User: What surface does this antibody Fv cover on its target, an ABM domain-containing protein from Acidobacteriota?

Target sequence: MFVALWEFEVKPGCEERFQKVHGPEGDWAKLFRSDANYQETRLLHDPEHPAMFLTLDFWASQQAYETFMTSHAAEYERLDAEGEKSTLRERKIGWFEQVDS

Starting Fv: VH: QVQLQQSGPGLVKPSQTLSLTCGISGDSISRSTAAWNWLRQSPSRGLEWLGRTQYSGRWYNDYAVSMKSRITINPDTSRNQFSLQLNSVTPEDTAVYYCARFFYDDDDDDDELEVVWGRGTLVTVSS VL: QSVLTQPPSASGTPGQRVTISCSGSSSDITNSKVNWYQQVPGKPPKLLIYYDNKRPSGVSDRFSGSKSGTSASLAISGLQSEDEADYYCEATESLGPALVFGGGTKLTVL

Expert: The heavy chain covers the target loops carrying Lys11, Pro12, Gly13 and Pro50. The light chain lies along the target strand from Leu88 to Glu90 and reaches Glu9 and Met52. Numbering is sequential along each chain and follows no antibody scheme. All structures and outcomes here are computed, with no laboratory measurement behind them.

User: What does light-chain E93S do?

Expert: It is predicted to stabilize the complex and joins the parent sequence. In CDR-L3, Glu93 hydrogen-bonds through its backbone to target Arg89, whereas serine only grazes that residue. Light-chain Thr92 also loses its hydrogen bond to Arg89, so the contacts do not explain the gain.

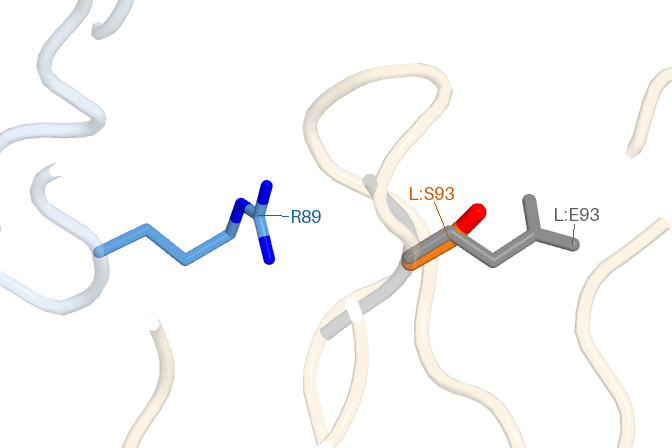
Light-chain E93S beside target Arg89, with the old side chain gray, the new one orange and target residues blue. Throughout, dashed lines are the polar contacts of just the one model drawn; the text counts only contacts that most of the models share.

User: And light-chain G96K?

Expert: This variant is predicted to destabilize the complex, so the parent sequence stands. The CDR-L3 glycine brushes target Glu9, and lysine merely brushes His49 instead, although light-chain Pro97 gains packing against Glu9. The loop may need glycine's backbone freedom.

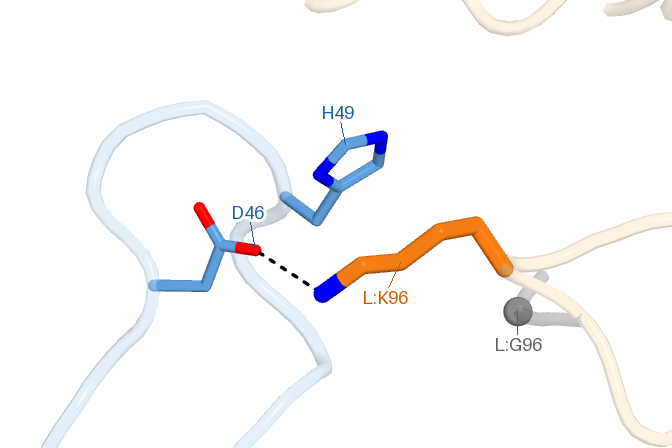
Light-chain G96K with target Asp46 and His49.

User: What about light-chain N31I/S93Y?

Expert: The pair is predicted to destabilize the complex and is dropped. In CDR-L1, Ile31 keeps asparagine's backbone hydrogen bond with target Glu90, while Tyr93 and light-chain Ser94 gain backbone bonds to target Arg89. However, heavy-chain Gln54 loses its hydrogen bond to target Glu15, and light-chain Thr92 its packing against Glu9. Neither mutation can be blamed alone.

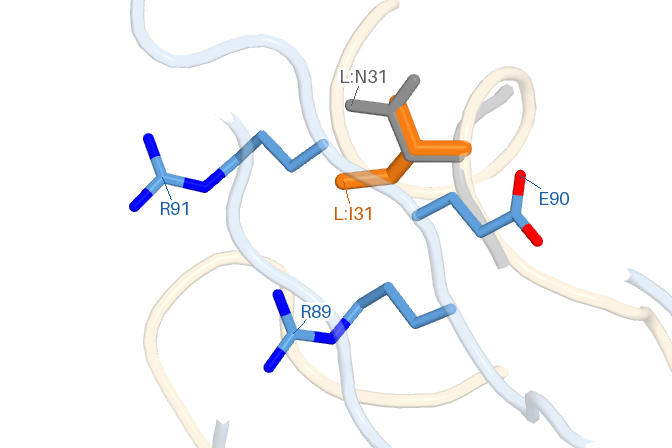
Light-chain N31I with target Arg89, Glu90 and Arg91.

User: How does heavy-chain T33L fare?

Expert: The prediction is a destabilized complex, so threonine stays. This CDR-H1 residue lightly touches target Pro12 and Gly13. Leucine rests against Gly13, but heavy-chain Ser32 loses its backbone hydrogen bond to that glycine, suggesting that the added bulk pushes the backbones apart.

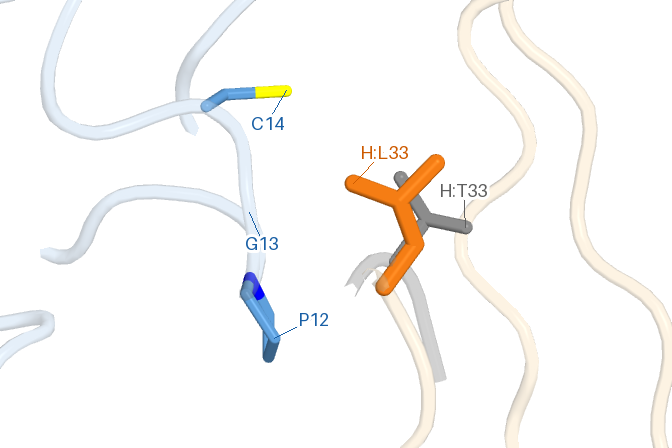
Heavy-chain T33L with target Pro12, Gly13 and Cys14.

User: What happens with light-chain N31E/T92D?

Expert: Predicted stability is about the same, and the parent sequence is kept. Glu31 preserves the backbone bond with target Glu90. Asp92 gives up threonine's packing against target Glu9 and Leu88 and puts a negative charge near Glu9. A new salt bridge from heavy-chain Arg52 to Glu9 may offset that repulsion.

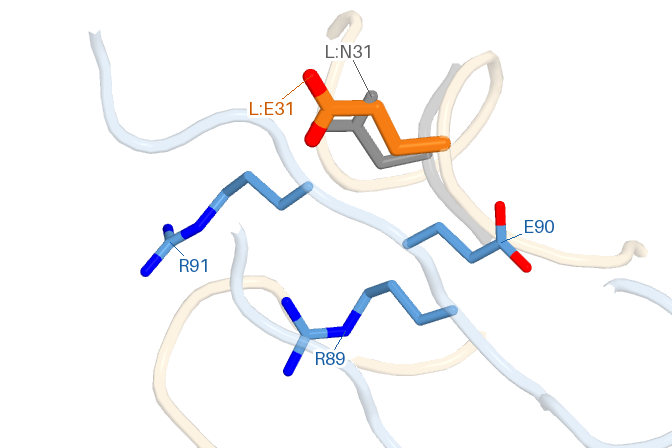
Light-chain N31E with target Arg89, Glu90 and Arg91.

User: And heavy-chain D109N?

Expert: It is predicted to be neutral and is not adopted. This CDR-H3 aspartate has no consistent target contact, and asparagine only skims target Lys85, so the charge seems to matter little.

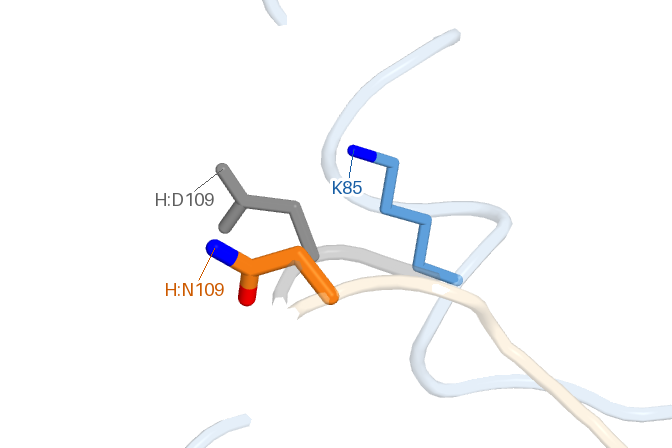
Heavy-chain D109N with target Lys85.

User: What does heavy-chain Y104E do?

Expert: It is predicted to destabilize the complex, so tyrosine remains. From CDR-H3, Tyr104 lies against target Lys11, Pro12 and Leu88. Glutamate keeps the first two contacts but loses Leu88, and forms no salt bridge with the lysine. A broad ring probably suits this largely nonpolar patch better.

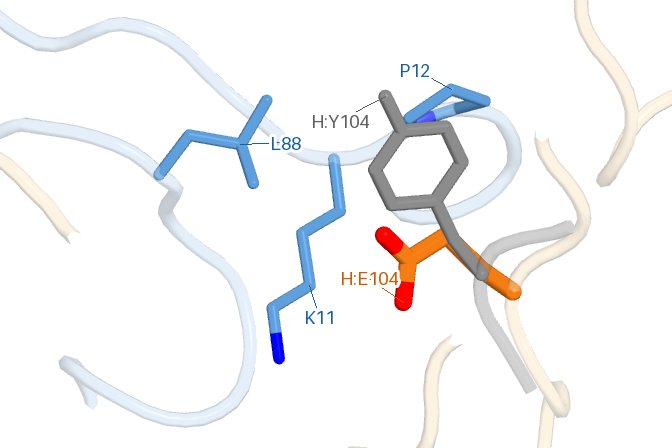
Heavy-chain Y104E with target Lys11, Pro12 and Leu88.

User: What about heavy-chain D109G/light-chain P97V?

Expert: Together they are predicted to destabilize the complex, and neither is kept. Gly109 grazes target Lys85, where aspartate had no lasting contact. In CDR-L3, Pro97 rests on target His49 and Met52, while valine keeps Met52 and trades His49 for Glu9. Both mutations could loosen their loops, but their effects cannot be separated.

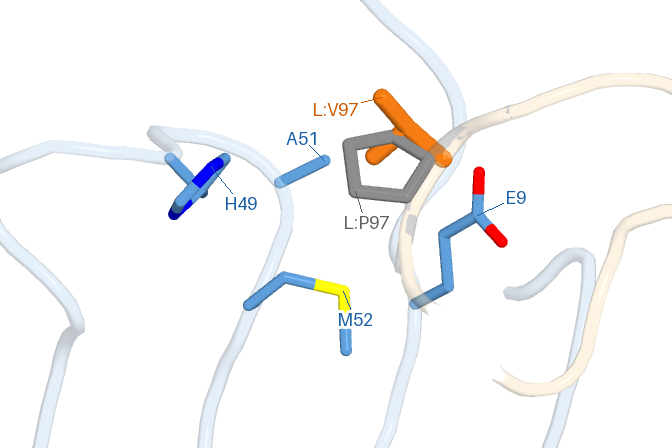
Light-chain P97V with target Glu9, His49, Ala51 and Met52.

User: And heavy-chain Y104I?

Expert: This is predicted to destabilize the complex severely and is discarded. The variant cannot be placed reliably on the target, so its contacts are unknown. Hydrophobicity alone appears insufficient: a short, branched side chain may fail to span target Lys11, Pro12 and Leu88 as tyrosine does.

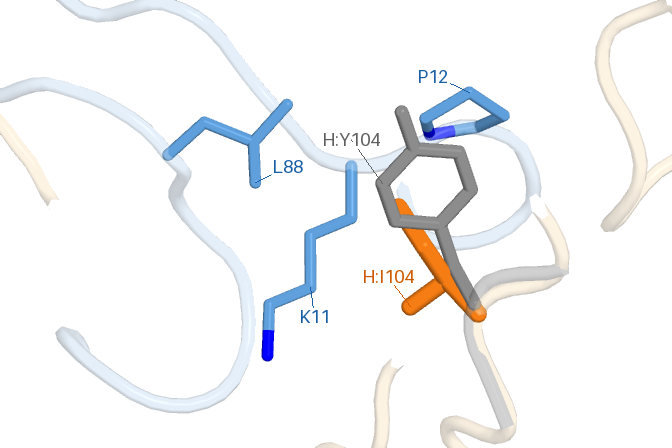
Heavy-chain Y104I, laid onto the parent sequence's pose, with target Lys11, Pro12 and Leu88.

User: How does light-chain N31D/T92R fare?

Expert: It is predicted to stabilize the complex, and both mutations enter the parent sequence. Asp31 retains the backbone bond with target Glu90 and adds a salt bridge to Arg89. Arg92 keeps threonine's packing, forms a salt bridge with target Glu9 and bonds to Arg89 through its backbone. Matching these opposite target charges probably outweighs the lost hydrogen bond from heavy-chain Gln54 to target Glu15, though each mutation's share is unknown.

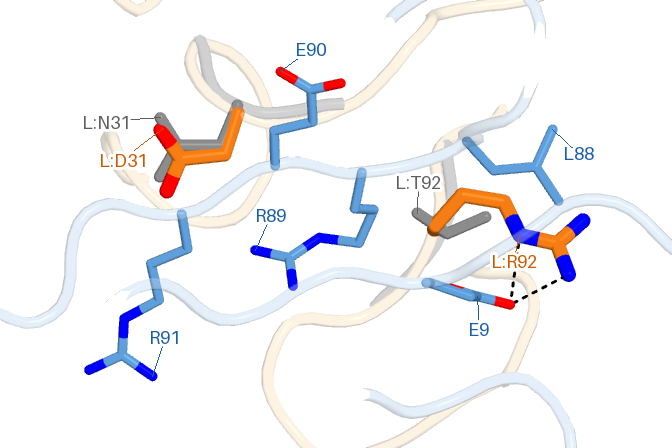
Light-chain N31D/T92R with target Glu9 and Leu88 through Arg91.

User: What happens with heavy-chain Y60K/light-chain R92Y?

Expert: A large destabilization is predicted, so the parent sequence stands. In CDR-H2, Lys60 lies against target Pro50 as tyrosine does. Tyr92 still contacts target Leu88 and Arg89, but the salt bridge to Glu9 disappears, as does the one from light-chain Asp31 to Arg89. Those losses are a plausible cause, although the heavy-chain mutation may contribute.

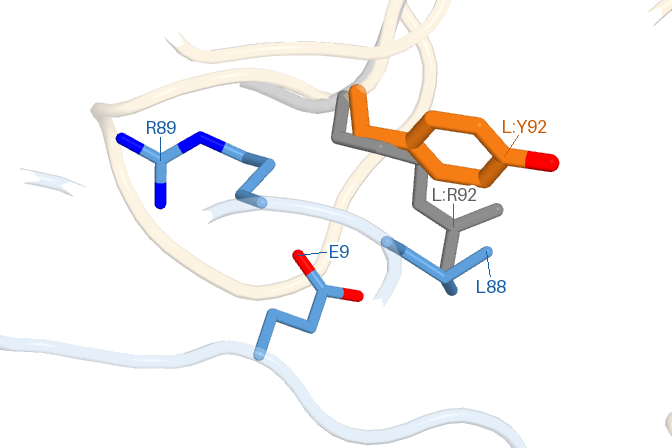
Light-chain R92Y with target Glu9, Leu88 and Arg89.

User: And heavy-chain D106E?

Expert: Predicted stability hardly moves, and aspartate stays. The mutation removes a CDR-H3 salt bridge to target Arg17, and heavy-chain Asp111 loses its packing against target Lys85. Light-chain Ser93 gains a backbone bond to target Arg89, so either the changes balance or this bridge contributes little.

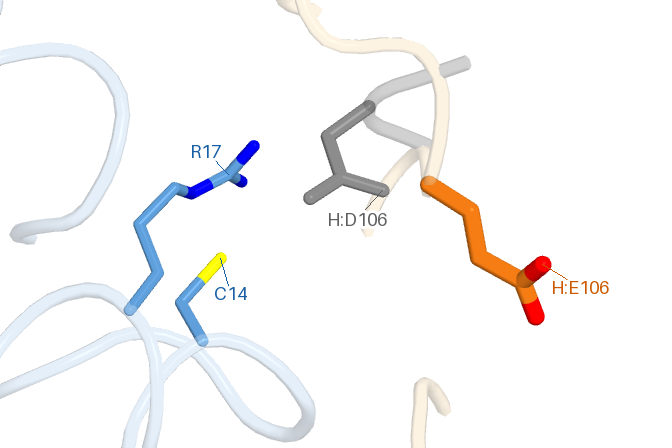
Heavy-chain D106E with target Cys14 and Arg17.

User: What does heavy-chain R58L do?

Expert: It is predicted to leave stability much as it is and is not carried forward. The CDR-H2 arginine hydrogen-bonds to the backbone of target Pro47, whereas leucine finds no regular partner. A new bond from heavy-chain Asp62 to target His49 may compensate.

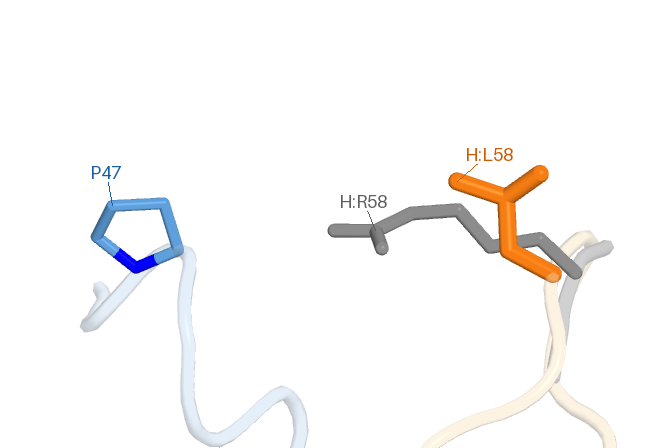
Heavy-chain R58L with target Pro47.

User: What about light-chain R92K/S94L?

Expert: This variant is predicted to destabilize the complex strongly and is dropped. Lys92 keeps the salt bridge with target Glu9 but no longer packs against Arg89. Leu94 leans on target Arg91, where serine only brushed Arg89. Light-chain Asp31 loses its bridge to Arg89 and its packing against Glu90, and light-chain Pro97 comes off target Met52. A positive charge at position 92 thus seems insufficient to hold this network together, though either mutation could be disrupting it.

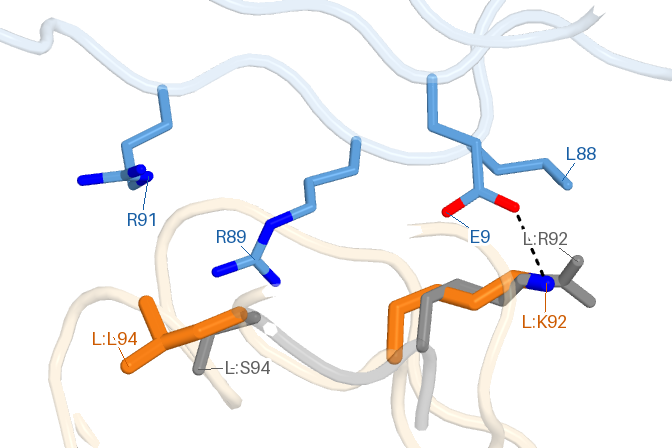
Light-chain R92K/S94L with target Glu9, Leu88, Arg89 and Arg91.

User: And light-chain K33W/S93E?

Expert: The complex is predicted to be greatly destabilized, so neither is retained. Despite lying near the like charge of target Lys11, Lys33 in CDR-L1 hydrogen-bonds to the backbones of target Glu84 and Thr87, and its own backbone pairs with Leu88. Tryptophan packs against Glu84 and Leu88 but keeps only the Thr87 bond. Light-chain Asp31 also loses its salt bridge, and light-chain Pro97 its packing against target His49 and Met52. Since S93E reverses an earlier gain, tryptophan may not account for the whole loss.

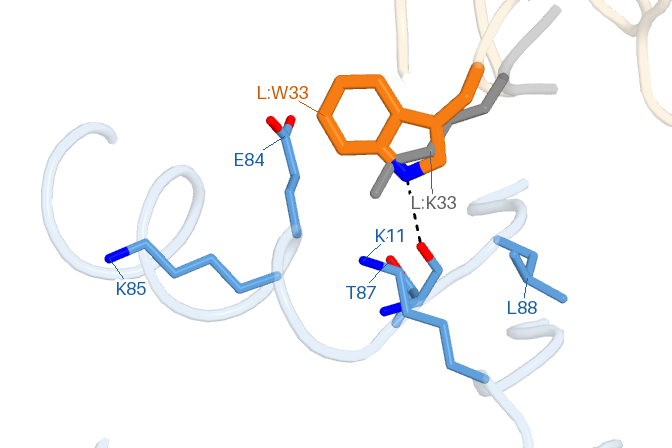
Light-chain K33W with target Lys11, Glu84, Lys85, Thr87 and Leu88.

User: How does heavy-chain Q54Y/light-chain T30S fare?

Expert: The pair is predicted to stabilize the complex and becomes part of the parent sequence. In CDR-H2, Gln54 rests on target Pro12, while tyrosine reaches both Pro12 and Pro50. Aromatic rings pack well against proline, which may explain the gain. Light-chain position 30 has no consistent target contact with either residue, but neighboring Asp31 gains packing against target Arg89, so T30S could help indirectly.

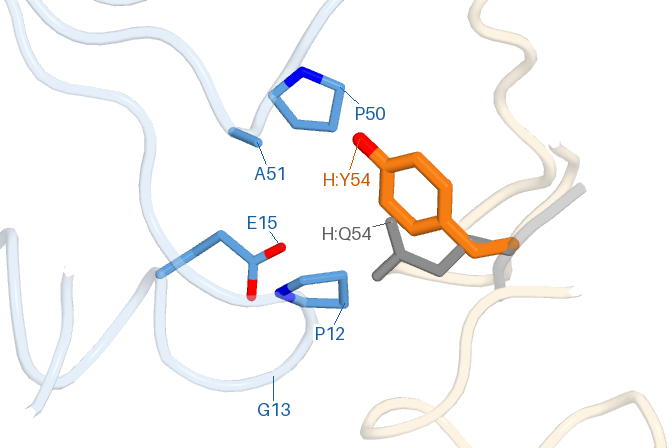
Heavy-chain Q54Y with target Pro12, Gly13, Glu15, Pro50 and Ala51.

User: What happens with heavy-chain D106S/D108E?

Expert: No clear change in stability is predicted, and the parent sequence is kept. Asp106 now only grazes target Arg17, and serine bonds to it through the backbone. Glu108 brushes target Lys85, where aspartate makes no lasting contact, and heavy-chain Asp62 gains a bond to target His49. These additions appear to count for little.

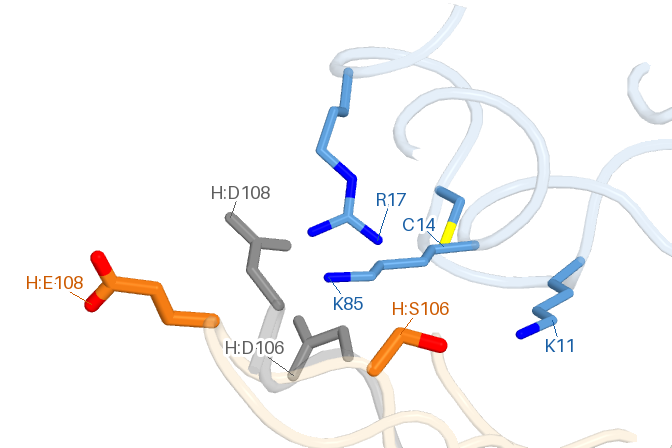
Heavy-chain D106S/D108E with target Lys11, Cys14, Arg17 and Lys85.

User: And heavy-chain D108E alone?

Expert: It too is predicted to be neutral and is left out. The longer side chain again just reaches target Lys85, suggesting that this part of CDR-H3 is peripheral.

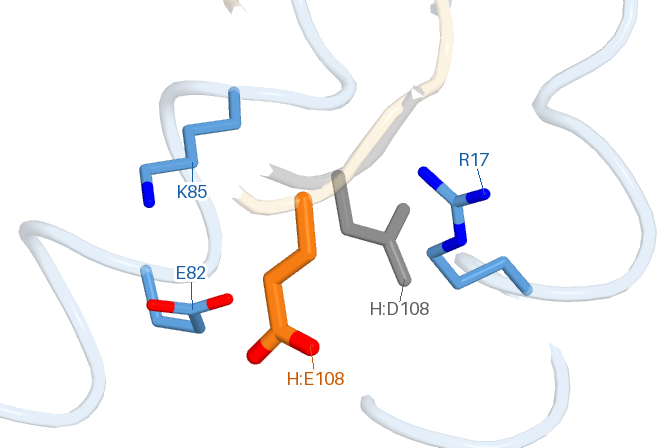
Heavy-chain D108E with target Arg17, Glu82 and Lys85.

User: Which design comes out best, and what does this target want from a binder?

Expert: The best carries heavy-chain Q54Y and light-chain T30S/N31D/T92R/E93S. Its complex is predicted to be far more stable than the starting one, with a confidently modelled interface.

Final Fv: VH: QVQLQQSGPGLVKPSQTLSLTCGISGDSISRSTAAWNWLRQSPSRGLEWLGRTYYSGRWYNDYAVSMKSRITINPDTSRNQFSLQLNSVTPEDTAVYYCARFFYDDDDDDDELEVVWGRGTLVTVSS VL: QSVLTQPPSASGTPGQRVTISCSGSSSDISDSKVNWYQQVPGKPPKLLIYYDNKRPSGVSDRFSGSKSGTSASLAISGLQSEDEADYYCEARSSLGPALVFGGGTKLTVL

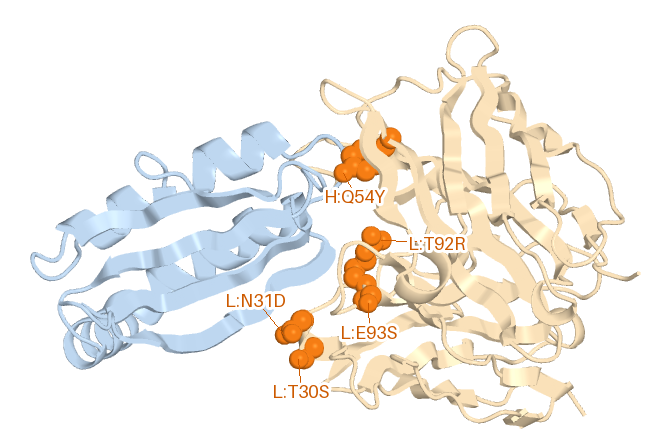
The whole final complex, with the target pale blue, the binder pale orange and side chains that differ from the start as orange spheres.

On the light chain, the predictions favor Asp31 and Arg92 together, matching the charges of target Arg89 and Glu9. They also favor backbone pairing from positions 31 and 33 to the target strand, with Lys33 bonding to the backbones of target Glu84 and Thr87. In CDR-L3 they prefer small residues at 93 and 96, and retain Pro97 against target His49 and Met52.

On the heavy chain, they favor aromatic rings: Tyr104 across target Lys11, Pro12 and Leu88, Tyr54 between Pro12 and Pro50, and, less certainly, Tyr60 on Pro50. Mutations tried at heavy-chain positions 58, 106 and 108, and D109N, make little predicted difference.

The predictions argue against removing the ring at heavy-chain 104, adding bulk at heavy-chain 33 or light-chain 96, and combinations that break the light chain's salt bridges or its backbone pairing with the target.